# Changing a nanobody against a fungal DUF423 protein

A tyrosine, with its broad ring and polar tip, stands out on one helix of this fungal DUF423-domain-containing protein. The site around it includes hydrophobic helical side chains and a loop bearing an aspartate. The binder is a nanobody, and every structure and outcome here comes from computation, with none measured by experiment.

Target sequence: MDRETFWKIGASYGAAAVALGAFGAHGLKRHINDPARIANWNTAAHYQLIHAVVVLVAGDHPVAASLLTAGMTMFSGSIYALTLDPARFRFMGPITPLGGLLMIAGWVTLAFSKSGNATRAMRL

Starting nanobody: QVQLQESGGGLVQAGGSLRLSCAASGSTSGIKFMGWYRQAPGKQRELVAAIDNEGTPYYANSVKGRFTISRDNAANTVYLQMNSLKPEDTAVYYCNVSVPPFGGFLVSYWGQGTQVTVSS

Predicted structure:
């Protein structure tokens, strides 16, 4: 995948995270009164937004950007599904920690990478 | 890593009262929510009441005014006082604790459940 594709993914996931976070704050309570499930939904939206920003600017680091994208999709996506219908999506329980591990691997990949061109491009 | 010991269930006449308790042991630091869920035959498990680590209670609409949740943080124990019991309250009651292992994501631990039966 190229830089343009990760830019679009990061921007799209960021917009979705804001919308999902707003739903968690206002709409989700109409269907779910369990405070622990609501708290986990909000964590999922928050993690998605943070990692979407990283993907947005990580175009020169395609391995890291891919790991972060896959990781946040698995982490936040599984939490959203488990919050909405825990009985139906029970099989997704192990996907959440695996998504977390992929996000960690993406950050570690960035930590060992050169920052140069992404920072310069963003200034333009 | 968290073990839960429930007690206090049983058979009671409609209009009666029961008090459930649940003691948490093991890795109990940082428990965010303690609470009670119930499951009647053929129905999905539902929240009855929860209480956070600051003492804020949360109740299902069906039990408001009848049930009271409380928490002893020093003993890591949650209590559910159930008054004015109805036959509709008949279910297995499960203790639950929610603990963040990292990043604010909460993981649940469940008790084995205790039967509450309310006869009419």
């Amino acid at each position: 995948m190229d830089r343009e594709t990760f830019w679009k993914i990061g921007a799209s996931y960021g917009a979705a995270a804001v919308a999902l976070g707003a739903f968690g704050a206002h709409g989700l309570k109409r269907h779910i009164n369990d405070p622990a499930r609501i708290a986990n939904w909000n964590t999922a939206a928050h993690y998605q937004l943070i990692h979407a920003v990283v993907v947005l600017v990580a175009g020169d680091h395609p391995v890291a950007a891919s790991l972060l994208t896959a990781g946040m999709t698995m982490f936040s996506g599984s939490i959203y599904a488990l919050t909405l219908d825990p009985a139906r999506f029970r099989f997704m329980g192990p996907i959440t920690p695996l998504g977390g591990l992929l996000m960690i691997a993406g950050w570690v990949t960035l930590a060992f990478s050169k920052s140069g061109n992404a920072t310069r491009a963003m200034r333009l | 890593q968290v073990q839960l010991q429930e007690s206090g269930g049983g058979l009671v006449q409609a209009g009666g009262s029961l008090r459930l308790s649940c003691a948490a042991s093991g890795s109990t630091s940082g428990i965010k929510f303690m609470g009670w869920y119930r499951q009647a035959p053929g129905k999905q498990r539902e929240l009855v009441a929860a209480i956070d680590n600051e003492g804020t209670p949360y109740y299902a609409n069906s039990v408001k005014g009848r049930f009271t949740i409380s928490r002893d943080n020093a003993a890591n124990t949650v209590y559910l006082q159930m008054n004015s019991l109805k036959p509709e309250d008949t279910a297995v009651y499960y203790c639950n604790v929610s603990v963040p292992p990292f990043g604010g994501f909460l993981v649940s631990y469940w008790g084995q459940g205790t039967q509450v039966t309310v006869s009419s």

Residues are numbered sequentially along each chain, without an antibody numbering scheme.

At the start, the binder's Phe33 (CDR1), Ala50 and Tyr58 (CDR2) gather around the target's Pro35. From the framework, Tyr37 hydrogen-bonds to the target's Asp34, and Leu47 lies against that same loop. In CDR3, Gly103, Phe105 and Leu106 meet the target's helices. Each design below is made from, and compared with, the best design so far.

## Phenylalanine at 59, tyrosine at 104

Phenylalanine in place of Tyr59 and tyrosine in place of Gly104 are predicted to be neutral together. Position 59, in CDR2, goes from grazing the target's Asn33 to no steady contact. Tyr104 rests against the target's Thr43 and Tyr47 and forms a backbone hydrogen bond to Thr43. However, the binder's Gly103 loses its bond to Tyr47 and the binder's Leu47 leaves Asp34, so gains and losses may cancel. Neither change is kept.

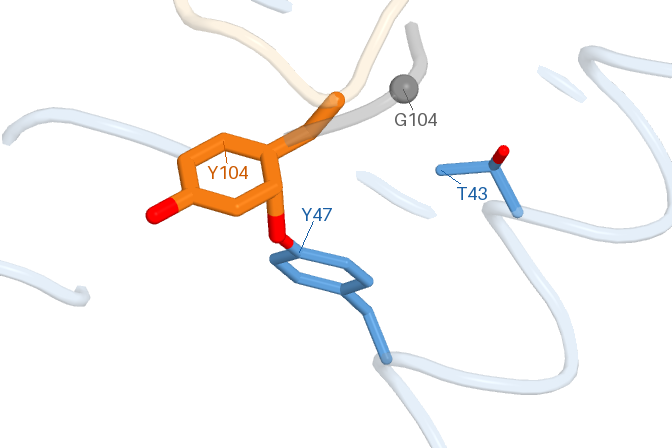
Tyrosine in place of Gly104 beside Thr43 and Tyr47, with the old side chain gray, the new one orange and target residues blue. Only one of the repeated predictions is pictured each time, with dashes for its possible hydrogen bonds; the discussion ignores those that don't recur across predictions.

## Asparagine at 59, tryptophan at 106

With asparagine in place of Tyr59 and tryptophan in place of Leu106, the modelled interface deteriorates sharply, and no reliable pose emerges. Leu106 normally sits against the target's Ala36 and Asn40, with a backbone hydrogen bond to Asn40. Tryptophan may be too bulky there, though the change at 59 could contribute.

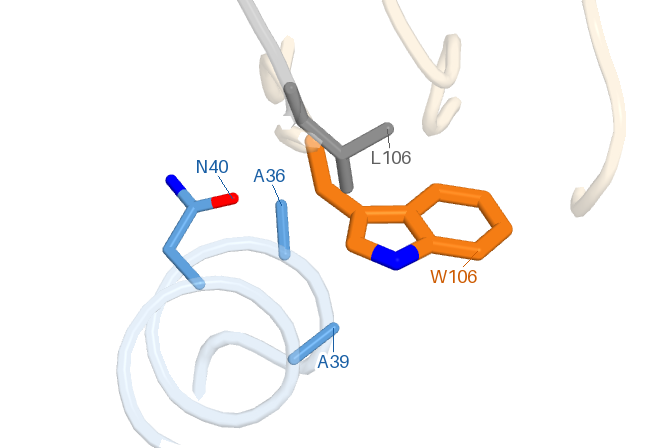
Tryptophan in place of Leu106, near the target's Ala36, Ala39 and Asn40.

## Leucine at 33, valine at 58

Leucine in place of Phe33, with valine in place of Tyr58, scores below the starting design. Leu33 still touches the target's Pro35 and Ala36, but Val58 loses Pro35 and only brushes Asn33. The binder's Tyr59 gains a backbone hydrogen bond to Asn33, apparently too little to compensate. Aromatic rings stack well on proline, and this design removes both from around Pro35.

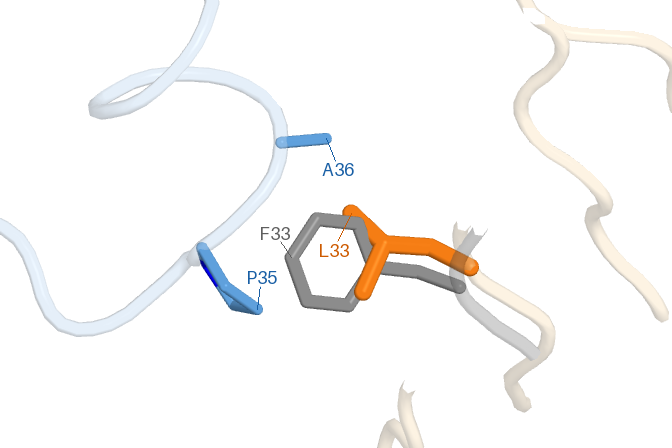
Leucine in place of Phe33, beside the target's Pro35 and Ala36.

## Threonine at 105, histidine at 106

The predicted effect of threonine in place of Phe105 and histidine in place of Leu106 is negative. The binder cannot be placed with confidence. Phe105 normally reaches the target's Asn40, Ile79 and Thr96, and making this side chain and its neighbour more polar probably sacrifices hydrophobic packing.

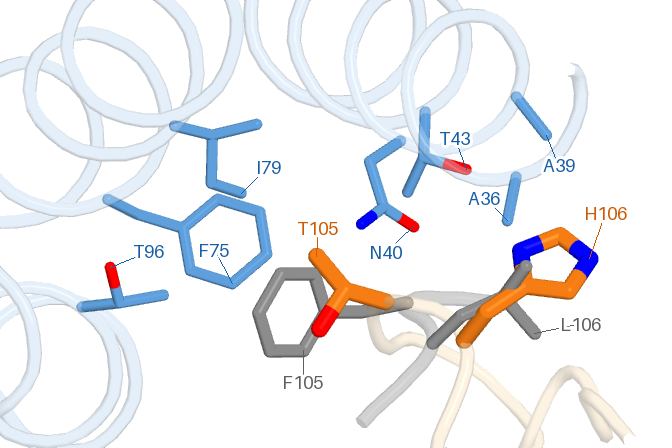
Threonine at 105 and histidine at 106, with target residues including Ala36, Asn40, Ile79 and Thr96.

## Asparagine at 103, isoleucine at 106

Asparagine in place of Gly103 and isoleucine in place of Leu106 score about level with the starting design. The pose shifts, although Asn103 keeps the backbone bond to the target's Tyr47. Ile106 leaves Ala36 and Asn40 for the target's Ile79 and Thr96, which the binder's Phe105 gives up. The binder's Phe33, Tyr59 and Pro101 gain contacts with Ala39, Asn33 and Thr43, respectively. This looks like an even exchange, and it is not carried forward.

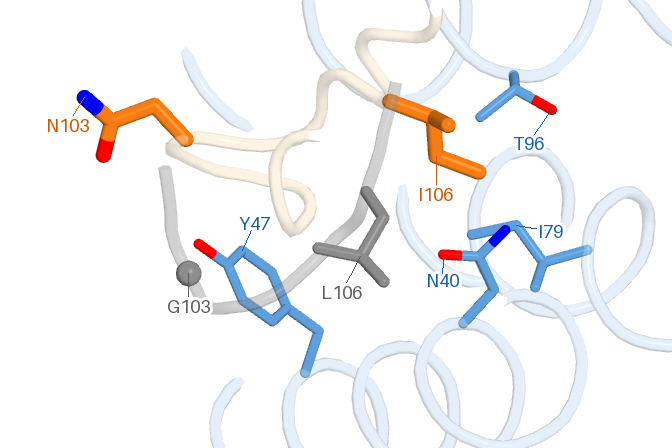
Asparagine at 103 and isoleucine at 106 near the target's Asn40, Tyr47, Ile79 and Thr96, with the old binder laid onto the new pose.

## Alanine at 33, threonine at 103

Alanine in place of Phe33, combined with threonine in place of Gly103, is predicted to be strongly deleterious. No dependable pose is found. A methyl group can hardly cover the target's Pro35 and Ala36 as a ring does, and branched threonine may constrain the backbone that bonds to the target's Tyr47. Either could be responsible.

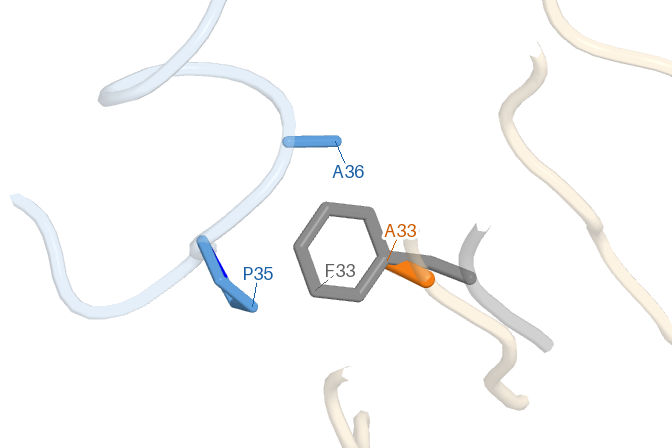
Alanine in place of Phe33, beside the target's Pro35 and Ala36.

## Tyrosine at 33, leucine at 104

Tyrosine in place of Phe33 and leucine in place of Gly104 leave the modelled interface about as good as before. Tyr33 preserves the contacts with the target's Pro35 and Ala36, suggesting room for a hydroxyl. Leu104 leans on the target's Tyr47, but the binder's Gly103 loses its bond to that residue and Phe105 leaves Asn40. The starting design remains the best so far.

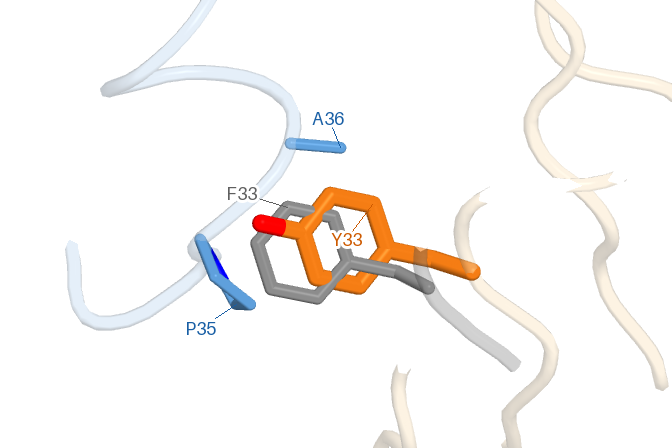
Tyrosine in place of Phe33, beside the target's Pro35 and Ala36.

## Tyrosine at 103, histidine at 106

With tyrosine in place of Gly103 and histidine in place of Leu106, the modelled interface deteriorates and the pose becomes uncertain. Both designs containing His106 behave this way, hinting that a polar ring poorly replaces leucine against the target's Ala36. Neither tests it alone.

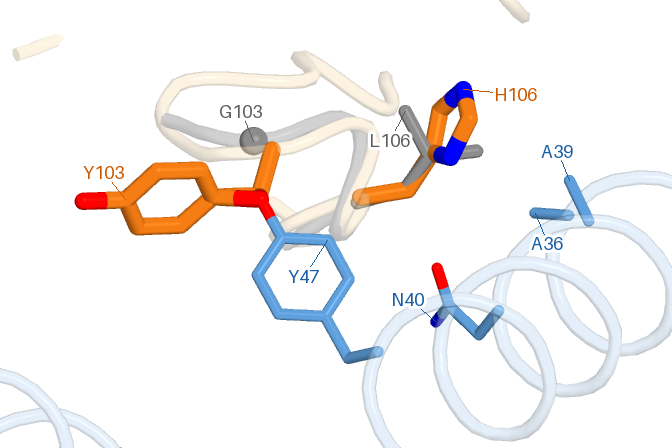
Tyrosine at 103 and histidine at 106, with the target's Ala36, Ala39, Asn40 and Tyr47.

## Glutamine at 33, alanine at 105

Glutamine in place of Phe33 and alanine in place of Phe105 score far below the starting design, with no trustworthy pose. One lost ring covered the target's Pro35 and Ala36, the other Ile79 and Thr96. Removing both probably weakens the predicted binding at separate parts of the site.

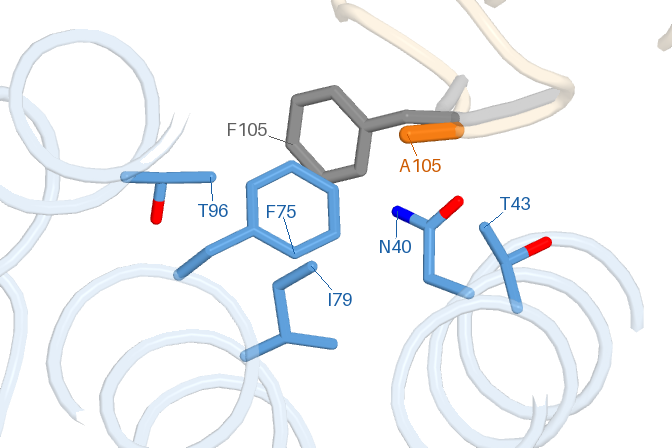
Alanine in place of Phe105, with target residues including Asn40, Ile79 and Thr96.

## Arginine at 98, leucine at 103

With arginine in place of Ser98 and leucine in place of Gly103, both in CDR3, the modelled interface improves. Serine merely grazed the target's Ala36, whereas arginine lies against it and forms a salt bridge with Asp34. Leu103 keeps the backbone bond to the target's Tyr47 and adds side-chain contact with Tyr47, Phe75 and Gly100. The binder's Phe102 also reaches Pro97, Gly100 and Ile104, while Phe105 leaves Asn40.

Charge pairing and extra hydrophobic burial are both plausible causes. The two changes are kept, making this the best design so far.

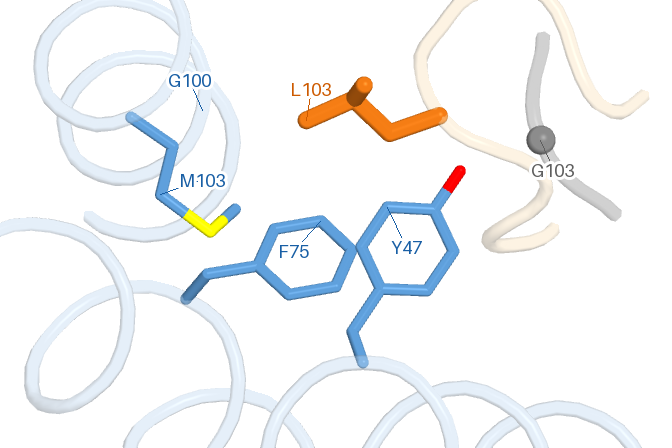
Leucine in place of Gly103, among the target's Tyr47, Phe75, Gly100 and Met103.

## Asparagine at 104, tyrosine at 105

Asparagine in place of Gly104 and tyrosine in place of Phe105 are predicted to be strongly beneficial. Asn104 settles against the target's Tyr47, which glycine only skimmed, and Tyr105 retains the ring's contacts with Phe75, Ile79 and Thr96. The binder's Leu103 gains Pro97 but loses its backbone bond to Tyr47, and Phe102 leaves Gly100 and Ile104.

These contacts do not explain so large a gain, although replacing a glycine may steady the loop. Both changes are carried forward.

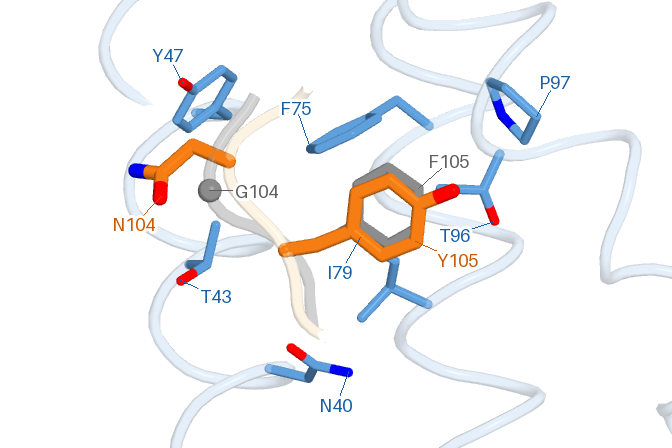
Asparagine at 104 and tyrosine at 105, with target residues including Tyr47, Phe75, Ile79 and Thr96.

## Alanine at 57, threonine at 101

The predicted effect of alanine in place of Pro57 (CDR2) and threonine in place of Pro101 (CDR3) is positive. Neither position touches the target steadily, before or after. Elsewhere, the binder's Leu103 regains its backbone bond to the target's Tyr47, and Asn104 now hydrogen-bonds to it too. Phe102 loses contact with the target's Leu101, and Leu103 with Pro97.

Proline restricts the backbone, so removing it may let a loop settle differently. This becomes the best design so far.

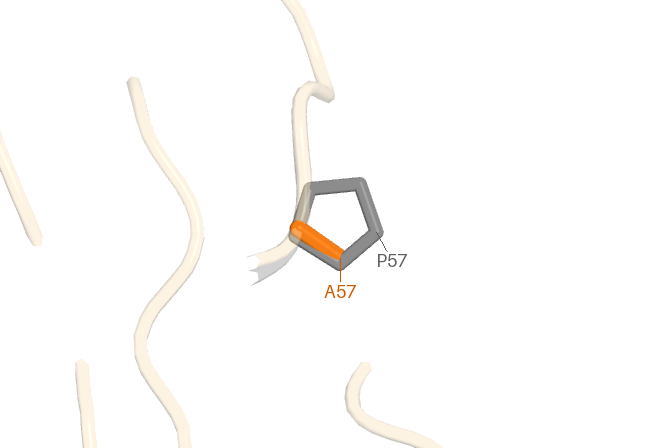
Alanine in place of Pro57, with no target residue close enough to be drawn.

## Phenylalanine at 103, lysine at 106

Phenylalanine in place of Leu103 and lysine in place of Leu106 score far below the best design so far. No convincing pose remains. Lysine brings a charge to where leucine met the target's Ala36 and Asn40, a likely mismatch, though the larger ring at 103 may share the blame.

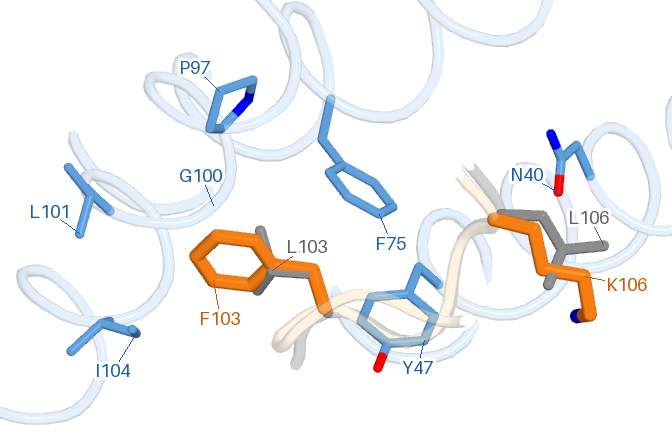
Phenylalanine at 103 and lysine at 106, with target residues including Asn40, Tyr47, Phe75 and Gly100.

## Tryptophan at 103, serine at 105

With tryptophan in place of Leu103 and serine in place of Tyr105, the modelled interface deteriorates greatly. Trp103 keeps the backbone bond and spreads over the target's Tyr47, Phe75, Pro97, Gly100 and Ile104. Ser105, however, only brushes Asn40, Thr43 and Ile79, and the binder's Asn104 loses its hydrogen bond to Tyr47. Wider coverage at 103 apparently cannot replace the ring at 105.

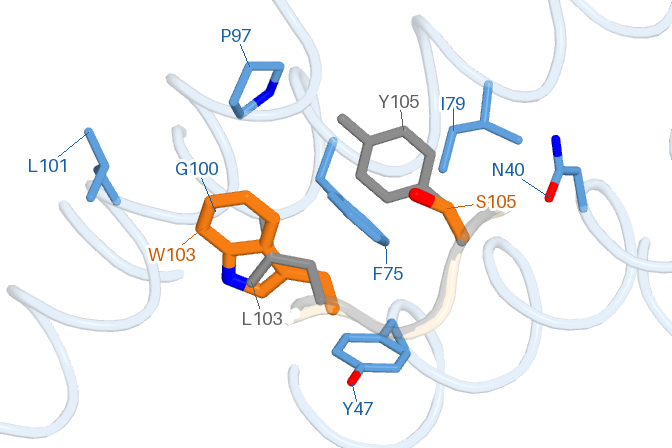
Tryptophan at 103 and serine at 105, with target residues including Tyr47, Phe75, Ile79 and Gly100.

## Arginine at 58, phenylalanine at 103

Arginine in place of Tyr58 and phenylalanine in place of Leu103 are predicted to be deleterious. Phe103 keeps leucine's contacts and adds the target's Pro97, Leu101 and Ile104. Arg58 makes only glancing contact with Asn33 and Pro35, and the binder's Tyr37 no longer nestles against Asp34. As with valine at 58, uncovering Pro35 is a plausible cost.

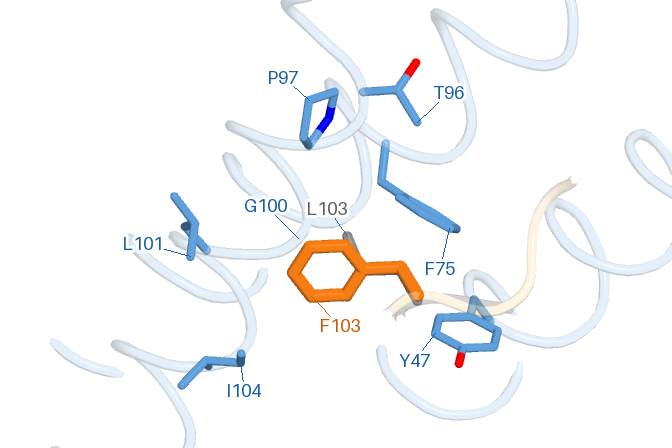
Phenylalanine in place of Leu103, with target residues including Tyr47, Phe75, Pro97, Gly100 and Ile104.

## Methionine at 105, proline at 106

The predicted effect of methionine in place of Tyr105 and proline in place of Leu106 is strongly negative, and the pose is unresolved. Methionine offers no flat ring to the target's Phe75, Ile79 and Thr96. Proline lacks a backbone NH and restricts the chain, which could disrupt the bond to the target's Asn40.

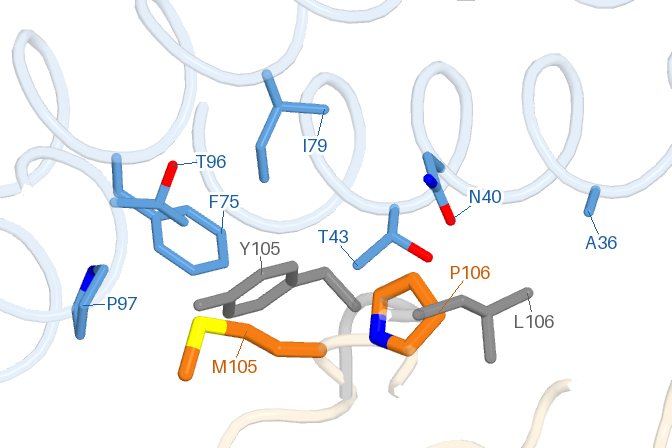
Methionine at 105 and proline at 106, with target residues including Ala36, Asn40, Phe75 and Ile79.

## Leucine at 98, threonine at 106

Leucine in place of Arg98 and threonine in place of Leu106 score far below the best design so far. Leu98 cannot form the salt bridge to the target's Asp34 and scarcely reaches Ala36. Thr106 keeps the backbone bond to Asn40 but loses leucine's packing. The binder's Tyr37 also loses its packing with Asp34, and Leu103 and Asn104 lose their bonds to the target's Tyr47, so the damage appears to spread across the site.

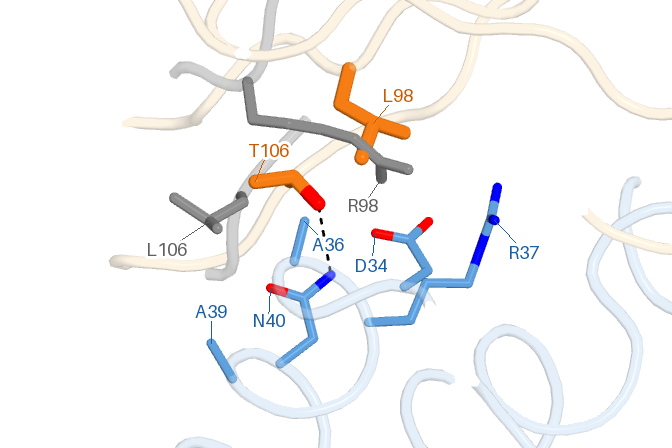
Leucine at 98 and threonine at 106, with target residues including Asp34, Ala36 and Asn40.

## The final design

The best design overall carries Ala57, Arg98, Thr101, Leu103, Asn104 and Tyr105. It scores far above the starting nanobody, and its interface is predicted with confidence.

Final nanobody: QVQLQESGGGLVQAGGSLRLSCAASGSTSGIKFMGWYRQAPGKQRELVAAIDNEGTAYYANSVKGRFTISRDNAANTVYLQMNSLKPEDTAVYYCNVRVPTFLNYLVSYWGQGTQVTVSS

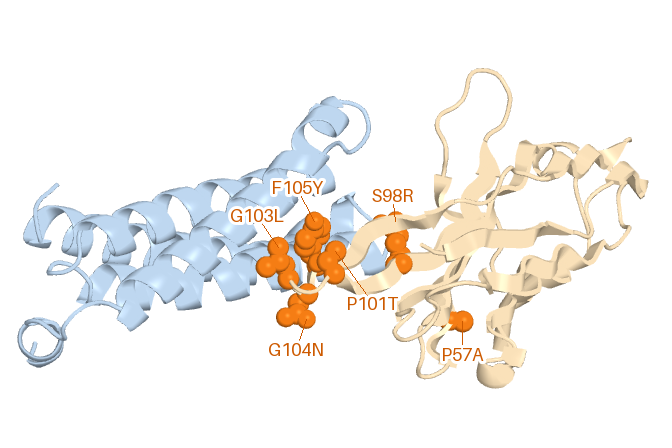
The whole final complex, with the target pale blue, the binder pale orange and side chains that differ from the start as orange spheres.

## What this target wants from a binder

Because the changes come in pairs, preferences at individual positions are inferences. Around the target's Pro35, the predictions favor aromatic rings at binder positions 33 and 58, with phenylalanine or tyrosine tolerated at 33. At the target's Asp34, they favor arginine at 98 alongside the framework's Tyr37 and Leu47.

On the helices, they favor leucine at 103 against the target's Phe75 and Gly100, asparagine at 104 bonding to Tyr47, and a ring at 105 over Phe75, Ile79 and Thr96. Leucine at 106 suits the target's Ala36 and Asn40; isoleucine appears tolerated, but in a shifted pose. Away from the contacts, replacing the binder's prolines at 57 and 101 together is also favored.

The predictions argue against giving up the rings at 33, 58 and 105, and against polar, charged, very bulky or proline residues at 106. Aromatic side chains at 103 can touch more of the target, but no design containing one scores above the design it comes from.